# Fitting a minibinder to the strands and loops of a KfrB domain

This site on a bacterial KfrB domain-containing protein poses a problem of mixed chemistry. Its strands and loops set hydrophobic side chains among amides, charges and backbone groups, and a binder must compensate for the water it displaces from any polar group it covers. All structures and outcomes here are computed, and none comes from a binding measurement.

Target sequence: MKQRVLVMNGQRLLQNEQGGQWATSKVDKAGVIKPGIYDIYLAGDADKAKTYAGVIVHADGVSVYQQVGKTLIKHAASDFAKVPGTGIDTSVSYEDGQAHSSSASVKQGRKLSR

Starting minibinder, 66 residues: QSPEEREIARAFRSMMRAMAVEPPGSEAAERAIQRVYDAYVRAGMSDPKERDRLMWRFFKEYLKAQ

Backbone model:
């Protein structure tokens, strides 16, 4: 089952594909996520040797999805002591297999498209 | 449905089609999104709550049409 996040007009829509159609299962605030469609089902697994900076577009009990530039990165939720919040610019790095997150509020170039 | 709302609905459908095939932040996706905002401006619609209500309605209509 494919899953995506759609962001528009300040809203974040979590969507699942059912029978060739997308259905919305959750709606909440987008935070600083740029408007667009984020195909989280296509996200690539994180390389734990890297540090990733970007907005968290979705998190659940299994995975944390981060938009880094034009790519989606999937982190395992179990690697975090506490899962970062959705809609927040976040820096994720790994130490001994453990993910550490911090707010990336000083990140240059963050823009809300209007 | 007013002519202004039809224009916004048309821009919305075009945006959804573009966003379905283009990554967020791409030129094509950004232009399609901007066309929706331009349509809001032409309609004199500045209230974010009304914009959100229209977007939700058009999104539901779009999903039903697929």
């Amino acid at each position: 089952m494919k899953q995506r996040v759609l962001v528009m007009n300040g809203q974040r829509l979590l969507q699942n594909e059912q029978g060739g159609q997308w259905a919305t299962s959750k709606v909440d605030k987008a935070g600083v996520i740029k408007p667009g469609i984020y195909d989280i089902y296509l996200a690539g697994d994180a390389d734990k040797a890297k540090t990733y900076a970007g907005v968290i577009v979705h998190a659940d009990g299994v995975s944390v999805y981060q938009q880094v530039g034009k790519t989606l990165i999937k982190h395992a939720a179990s690697d975090f002591a506490k899962v970062p919040g959705t809609g927040i610019d976040t820096s994720v790095s790994y130490e001994d297999g453990q993910a550490h997150s911090s707010s990336a509020s000083v990140k240059q170039g963050r823009k809300l498209s209007r | 449905q007013s002519p202004e709302e039809r224009e916004i609905a048309r821009a919305f459908r075009s945006m959804m089609r573009a966003m379905a095939v283009e990554p967020p932040g791409s030129e094509a996706a950004e232009r399609a999104i901007q066309r929706v905002y331009d349509a809001y401006v032409r309609a004199g619609m500045s209230d974010p709550k009304e914009r959100d209500r229209l977007m939700w309605r058009f999104f539901k209509e779009y999903l039903k049409a697929q």

Each mutant makes one swap in the best design so far and is compared with it.

## Helix 2 and the target's loops

I33H replaces an isoleucine in binder helix 2 whose contacts are unknown, since the starting design cannot be placed reliably on the target. The swap likely favors complex formation. H33 rests against target M8 and P35 and hydrogen bonds to the backbone of target N9, suggesting that a polar side chain suits this spot better than a branched hydrocarbon. I33H is carried forward.

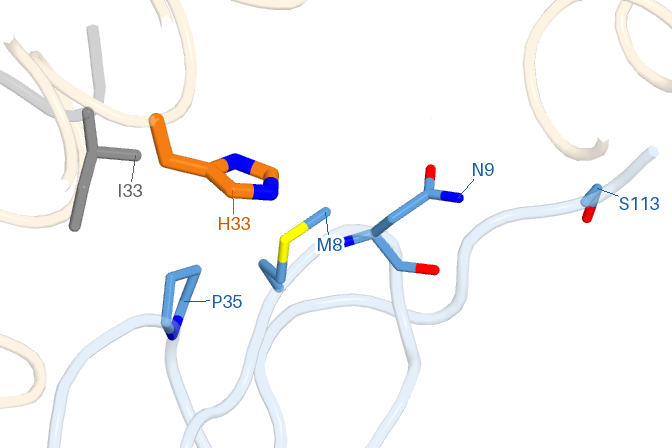
I33H near target M8, N9 and P35, with the old side chain gray, the new one orange and target residues blue. Here and below, any dashes link polar atoms that lie close in one sampled model; a bond that most other predictions lack is treated as absent in the text.

## The rim and the outer strands

Q66H changes the binder's last residue, which makes a backbone hydrogen bond with target Q21. The predicted interaction is essentially unaffected, and Q66 stays. H66 finds no lasting partner, while binder Y37 gains a hydrogen bond to target N9 and binder M55 leaves target M8. These changes may offset one another.

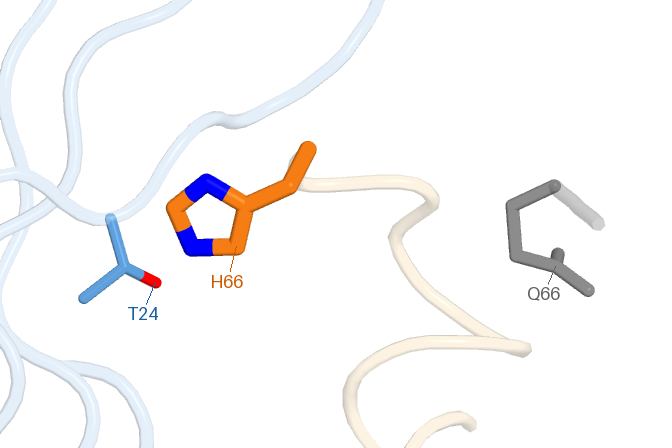
Q66H near target T24, with the old binder laid onto the new pose.

E30D shortens a helix 2 side chain that grazes target K34 and P35. There is reason to expect neither stronger nor weaker binding, so E30 remains. D30 brushes only P35, but it keeps the negative charge, which may matter more than reach.

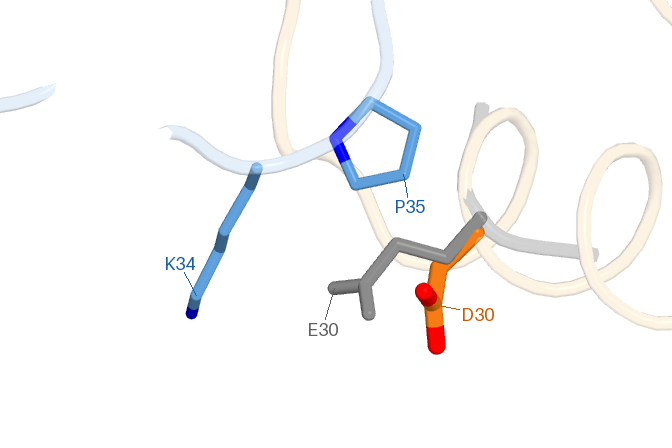
E30D beside target K34 and P35.

A11I enlarges a helix 1 residue that has no persistent contact with the target. The prediction places it level with the best design so far, and it is not kept. I11 also stays clear of the target. Binder E30 settles against target K34, while binder M19 and M55 lose contact with target P35 and M8 respectively, with no evident net effect.

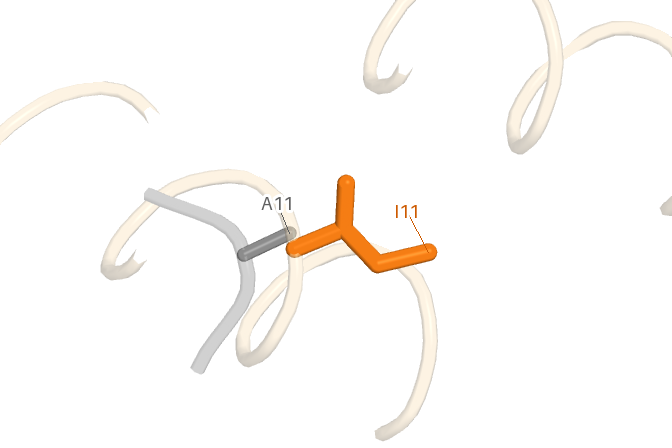
A11I, with no target residue close enough to draw.

W56V removes a helix 3 ring that lies across target L13 and V27. Predicted binding is about unchanged, and W56 is retained. Valine makes no regular contact, and binder M55 again leaves target M8. The contacts do not explain why these losses cost so little.

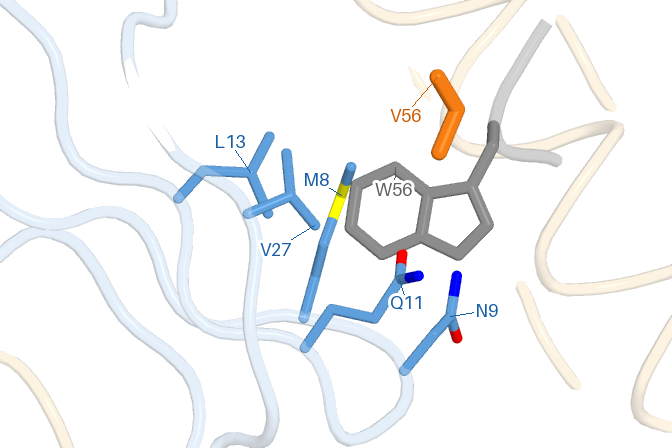
W56V near target Q11, L13 and V27.

## Helix 1 and the loop that follows

M16D puts aspartate in place of a helix 1 methionine resting on target L6. The model indicates a much weaker interface, and the swap is dropped. The mutant has no reliable pose, probably because a carboxylate against leucine would give up water without gaining a polar partner.

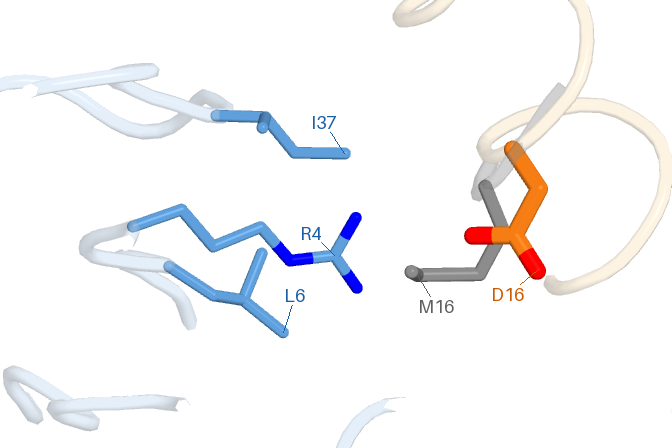
M16D laid onto the earlier design's pose, near target R4, L6 and I37.

M19F, one turn along the helix, replaces a methionine touching target P35, G36 and I37. It is predicted to favor complex formation greatly and is carried forward. F19 keeps those contacts and adds target L6, while binder E30 comes to lie against target K34. The broad, rigid ring plausibly fills this hydrophobic patch more completely.

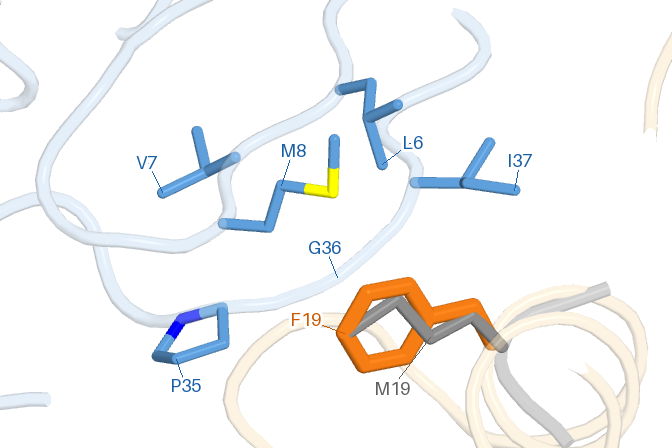
M19F among target L6, P35, G36 and I37.

F19Y adds a hydroxyl to the ring that now spans target L6, P35, G36 and I37. The modelled interaction suffers badly, so F19 stays. Tyrosine retains the same neighbors and even hydrogen bonds to the backbone of target V7. That bond may fail to repay the cost of burying or accommodating the hydroxyl, although the contacts alone show no defect.

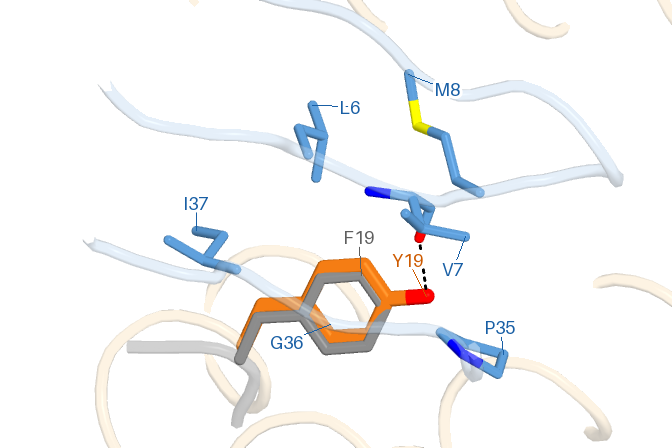
F19Y among target L6, V7, P35, G36 and I37.

P24W alters the loop after helix 1, where proline nestles against target G36, I37 and Y38. There is reason to expect far weaker binding, and P24 is kept. No dependable pose emerges. Tryptophan may be too bulky here, and losing proline may also loosen the loop.

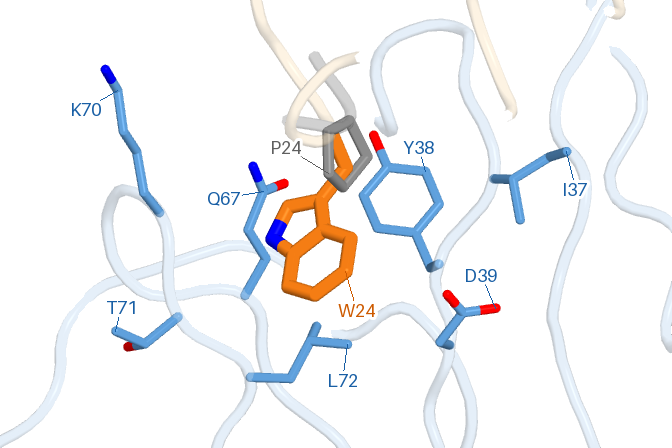
P24W near target I37, Y38 and Q67.

## Helix 3 and the strand face

F59L exchanges a helix 3 ring, seated on target L6 and M8, for a smaller branched side chain. The prediction places it far above the best design so far, and it is carried forward. L59 touches the same residues, while binder E30 loses a salt bridge with target K34. These contacts do not account for the gain, though leucine may fit with less crowding.

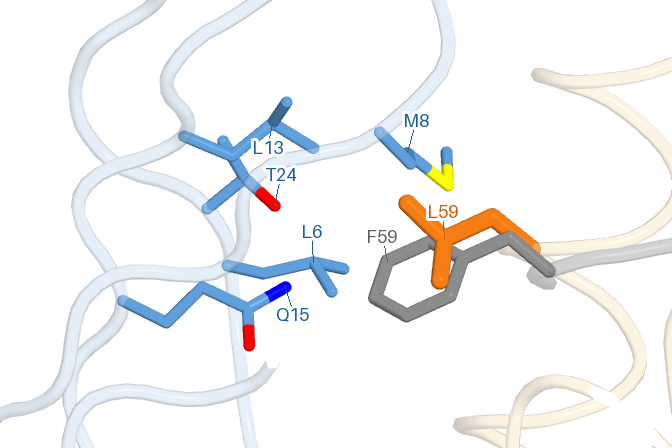
F59L beside target L6, M8 and L13.

D52N neutralizes a helix 3 aspartate that hydrogen bonds to target N9. Computed binding is much the same, and D52 remains. N52 only skims target N9 and Q11, while binder W56 gains a hydrogen bond to Q11. The original bond appears dispensable.

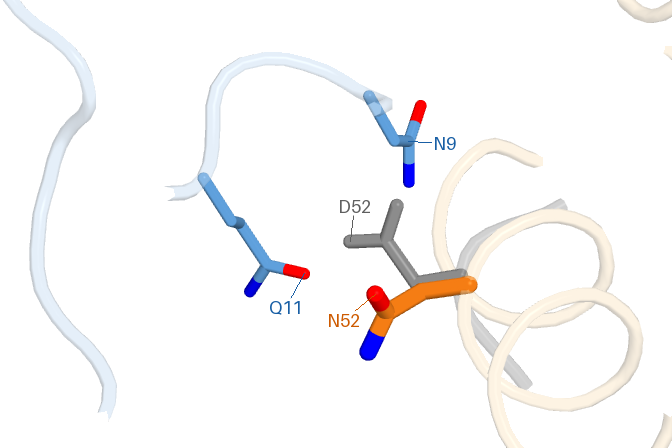
D52N beside target N9 and Q11.

## Helix 2 beside target K34 and P35

H33S shrinks the histidine that touches target M8 and P35 and bonds to the backbone of target N9. In the model the interface is about as strong as before, and H33 stays. S33 keeps only the P35 contact, while binder E30 regains its salt bridge with target K34. That bridge may compensate, or the earlier gain at position 33 may owe more to removing isoleucine than to histidine's hydrogen bond.

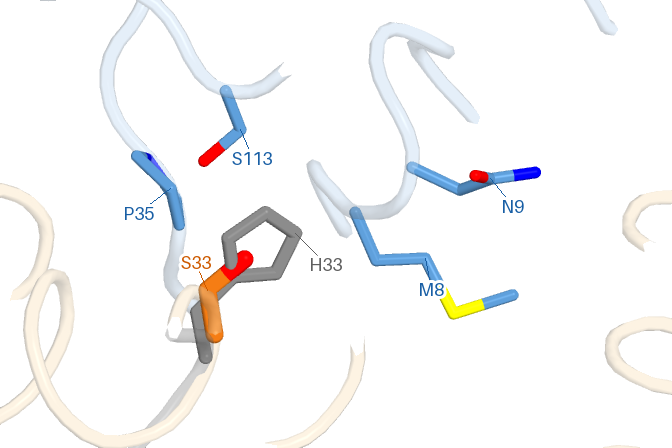
H33S near target M8, N9 and P35.

E30K reverses the charge of the side chain lying against target K34. It likely disfavors complex formation severely and is discarded. The mutant cannot be positioned with confidence. Repulsion between the lysines is a reasonable inference, and it fits the earlier tolerance of aspartate.

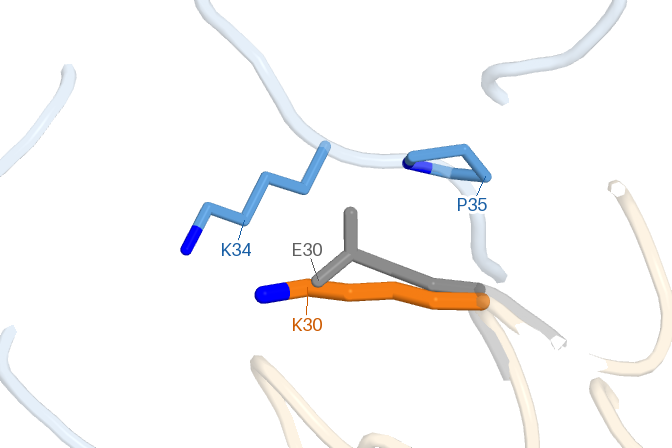
E30K laid onto the earlier design's pose, beside target K34 and P35.

## The polar ends of helix 3

K64A trims a lysine that makes only glancing contact with target Q21. The predicted interaction is largely unaffected, so the swap is not adopted. Alanine makes a similarly faint contact, suggesting that the long charged side chain adds little.

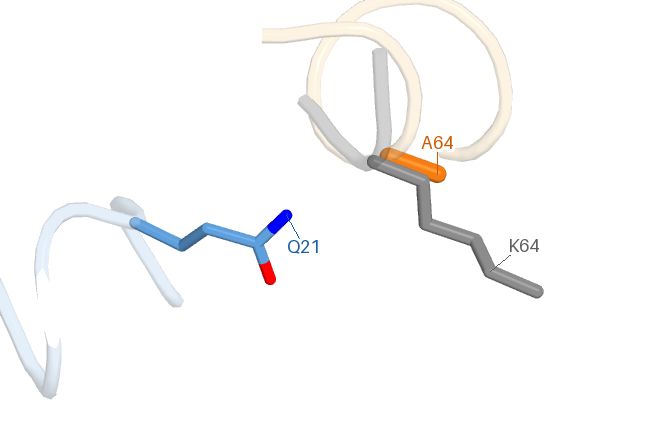
K64A near target Q21.

D52Q puts a longer, neutral amide in place of the aspartate bonded to target N9. Binding is expected to be neither stronger nor weaker, and D52 is retained. Like asparagine, glutamine merely brushes target N9 and Q11, again implying that neither the charge nor the bond is essential.

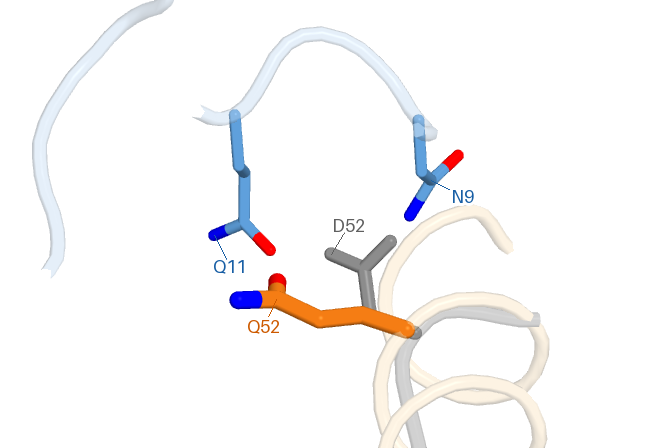
D52Q beside target N9 and Q11.

K64T substitutes a short polar side chain for the lysine grazing target Q21. The computed ranking puts it level with the best design so far, which keeps K64. Threonine hardly engages Q21 either, as befits a position at the margin of the interface.

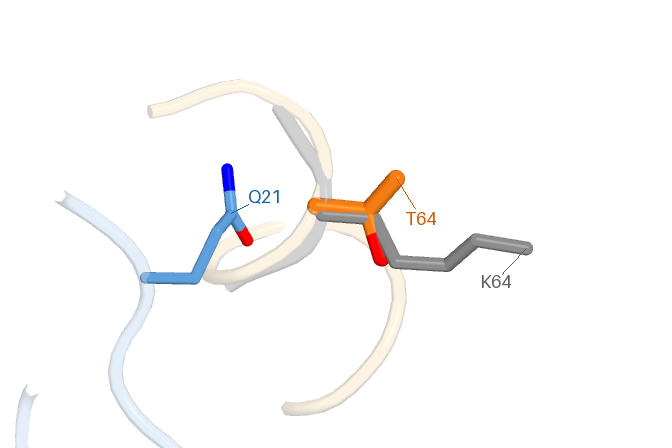
K64T near target Q21.

## Helices 1 and 2 around target M8, P35 and I37

A29W places a large ring where a helix 2 alanine lightly touches target P35. Predicted binding is sharply reduced, and A29 stays. The mutant has no convincing pose, probably because tryptophan cannot fit so close to the target's loop. A light contact need not mean spare room.

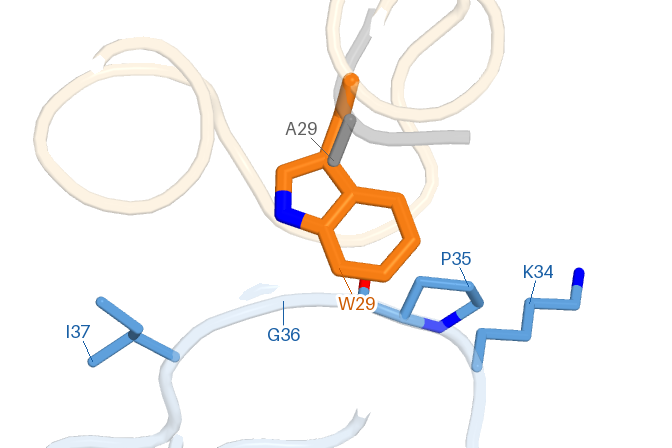
A29W laid onto the earlier design's pose, near target K34, P35, G36 and I37.

M15A cuts back a helix 1 methionine that leans on target M8. The model indicates a weaker interface, so M15 is kept. Alanine scarcely reaches M8. Binder F19 gains contact with that residue while binder L59 loses it. Binder Y40 and D52 gain hydrogen bonds to target N9 and Q11 respectively, and binder R51 loses its bond to N9. The rearranged contacts apparently cannot replace the lost hydrophobic cover.

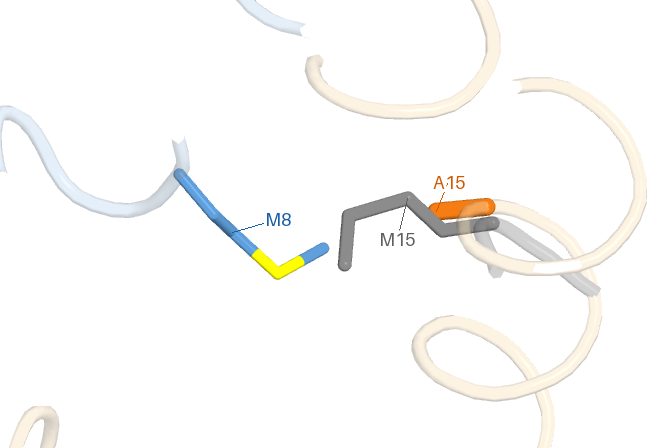
M15A beside target M8.

A20I enlarges a helix 1 alanine at the fringe of target I37. It likely leaves complex formation unaffected and is not carried forward. I20 still only grazes I37, so the added bulk seems to bury little useful surface.

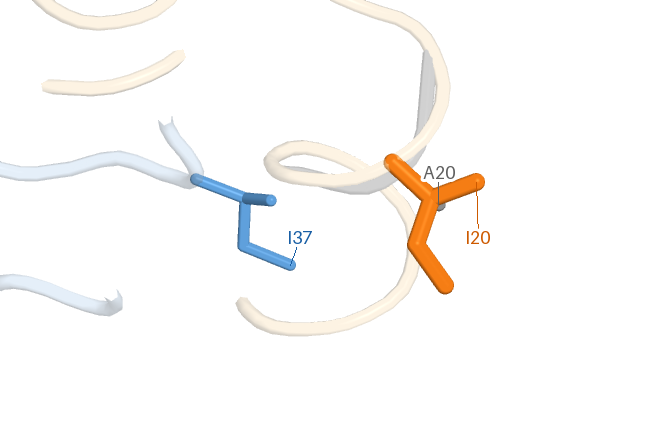
A20I beside target I37.

## The whole interface

The best design overall is M19F/I33H/F59L. It has a confidently modelled interface and is predicted to bind far better than the start.

Final sequence: QSPEEREIARAFRSMMRAFAVEPPGSEAAERAHQRVYDAYVRAGMSDPKERDRLMWRFLKEYLKAQ

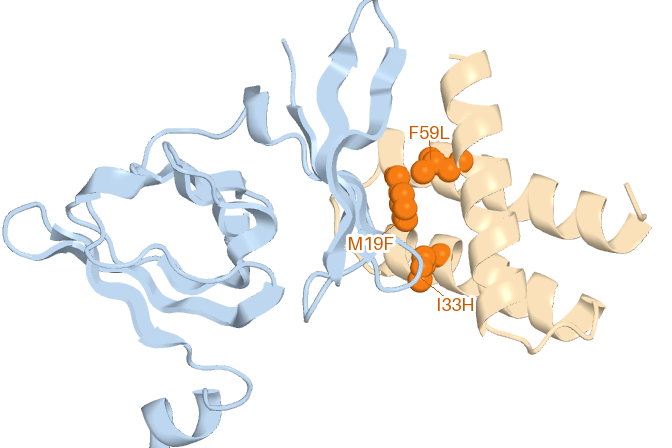
The final complex, with the target pale blue, the binder pale orange and side chains that differ from the start as orange spheres.

The predictions favor a closely fitted hydrophobic surface over target L6, M8 and P35 through Y38. On the binder, that means phenylalanine at 19, leucine at 59, methionines at 15 and 16, and proline at 24. Binder F12 and M55 also cover target M8, binder L63 meets target W22, and binder G25 and R51 hydrogen bond to target P35 and N9 respectively, though no swap tests these positions.

Beside the target's loops, the predictions favor a polar residue such as histidine or serine at binder position 33, an acidic one at 30 and a small one at 29. Positions 11, 20, 52, 56, 64 and 66 tolerate the swaps tried without gaining from them. The changes to avoid are aspartate at 16, a hydroxyl on the ring at 19, truncation at 15, tryptophan's bulk at 24 or 29, and a positive charge at 30 facing target K34.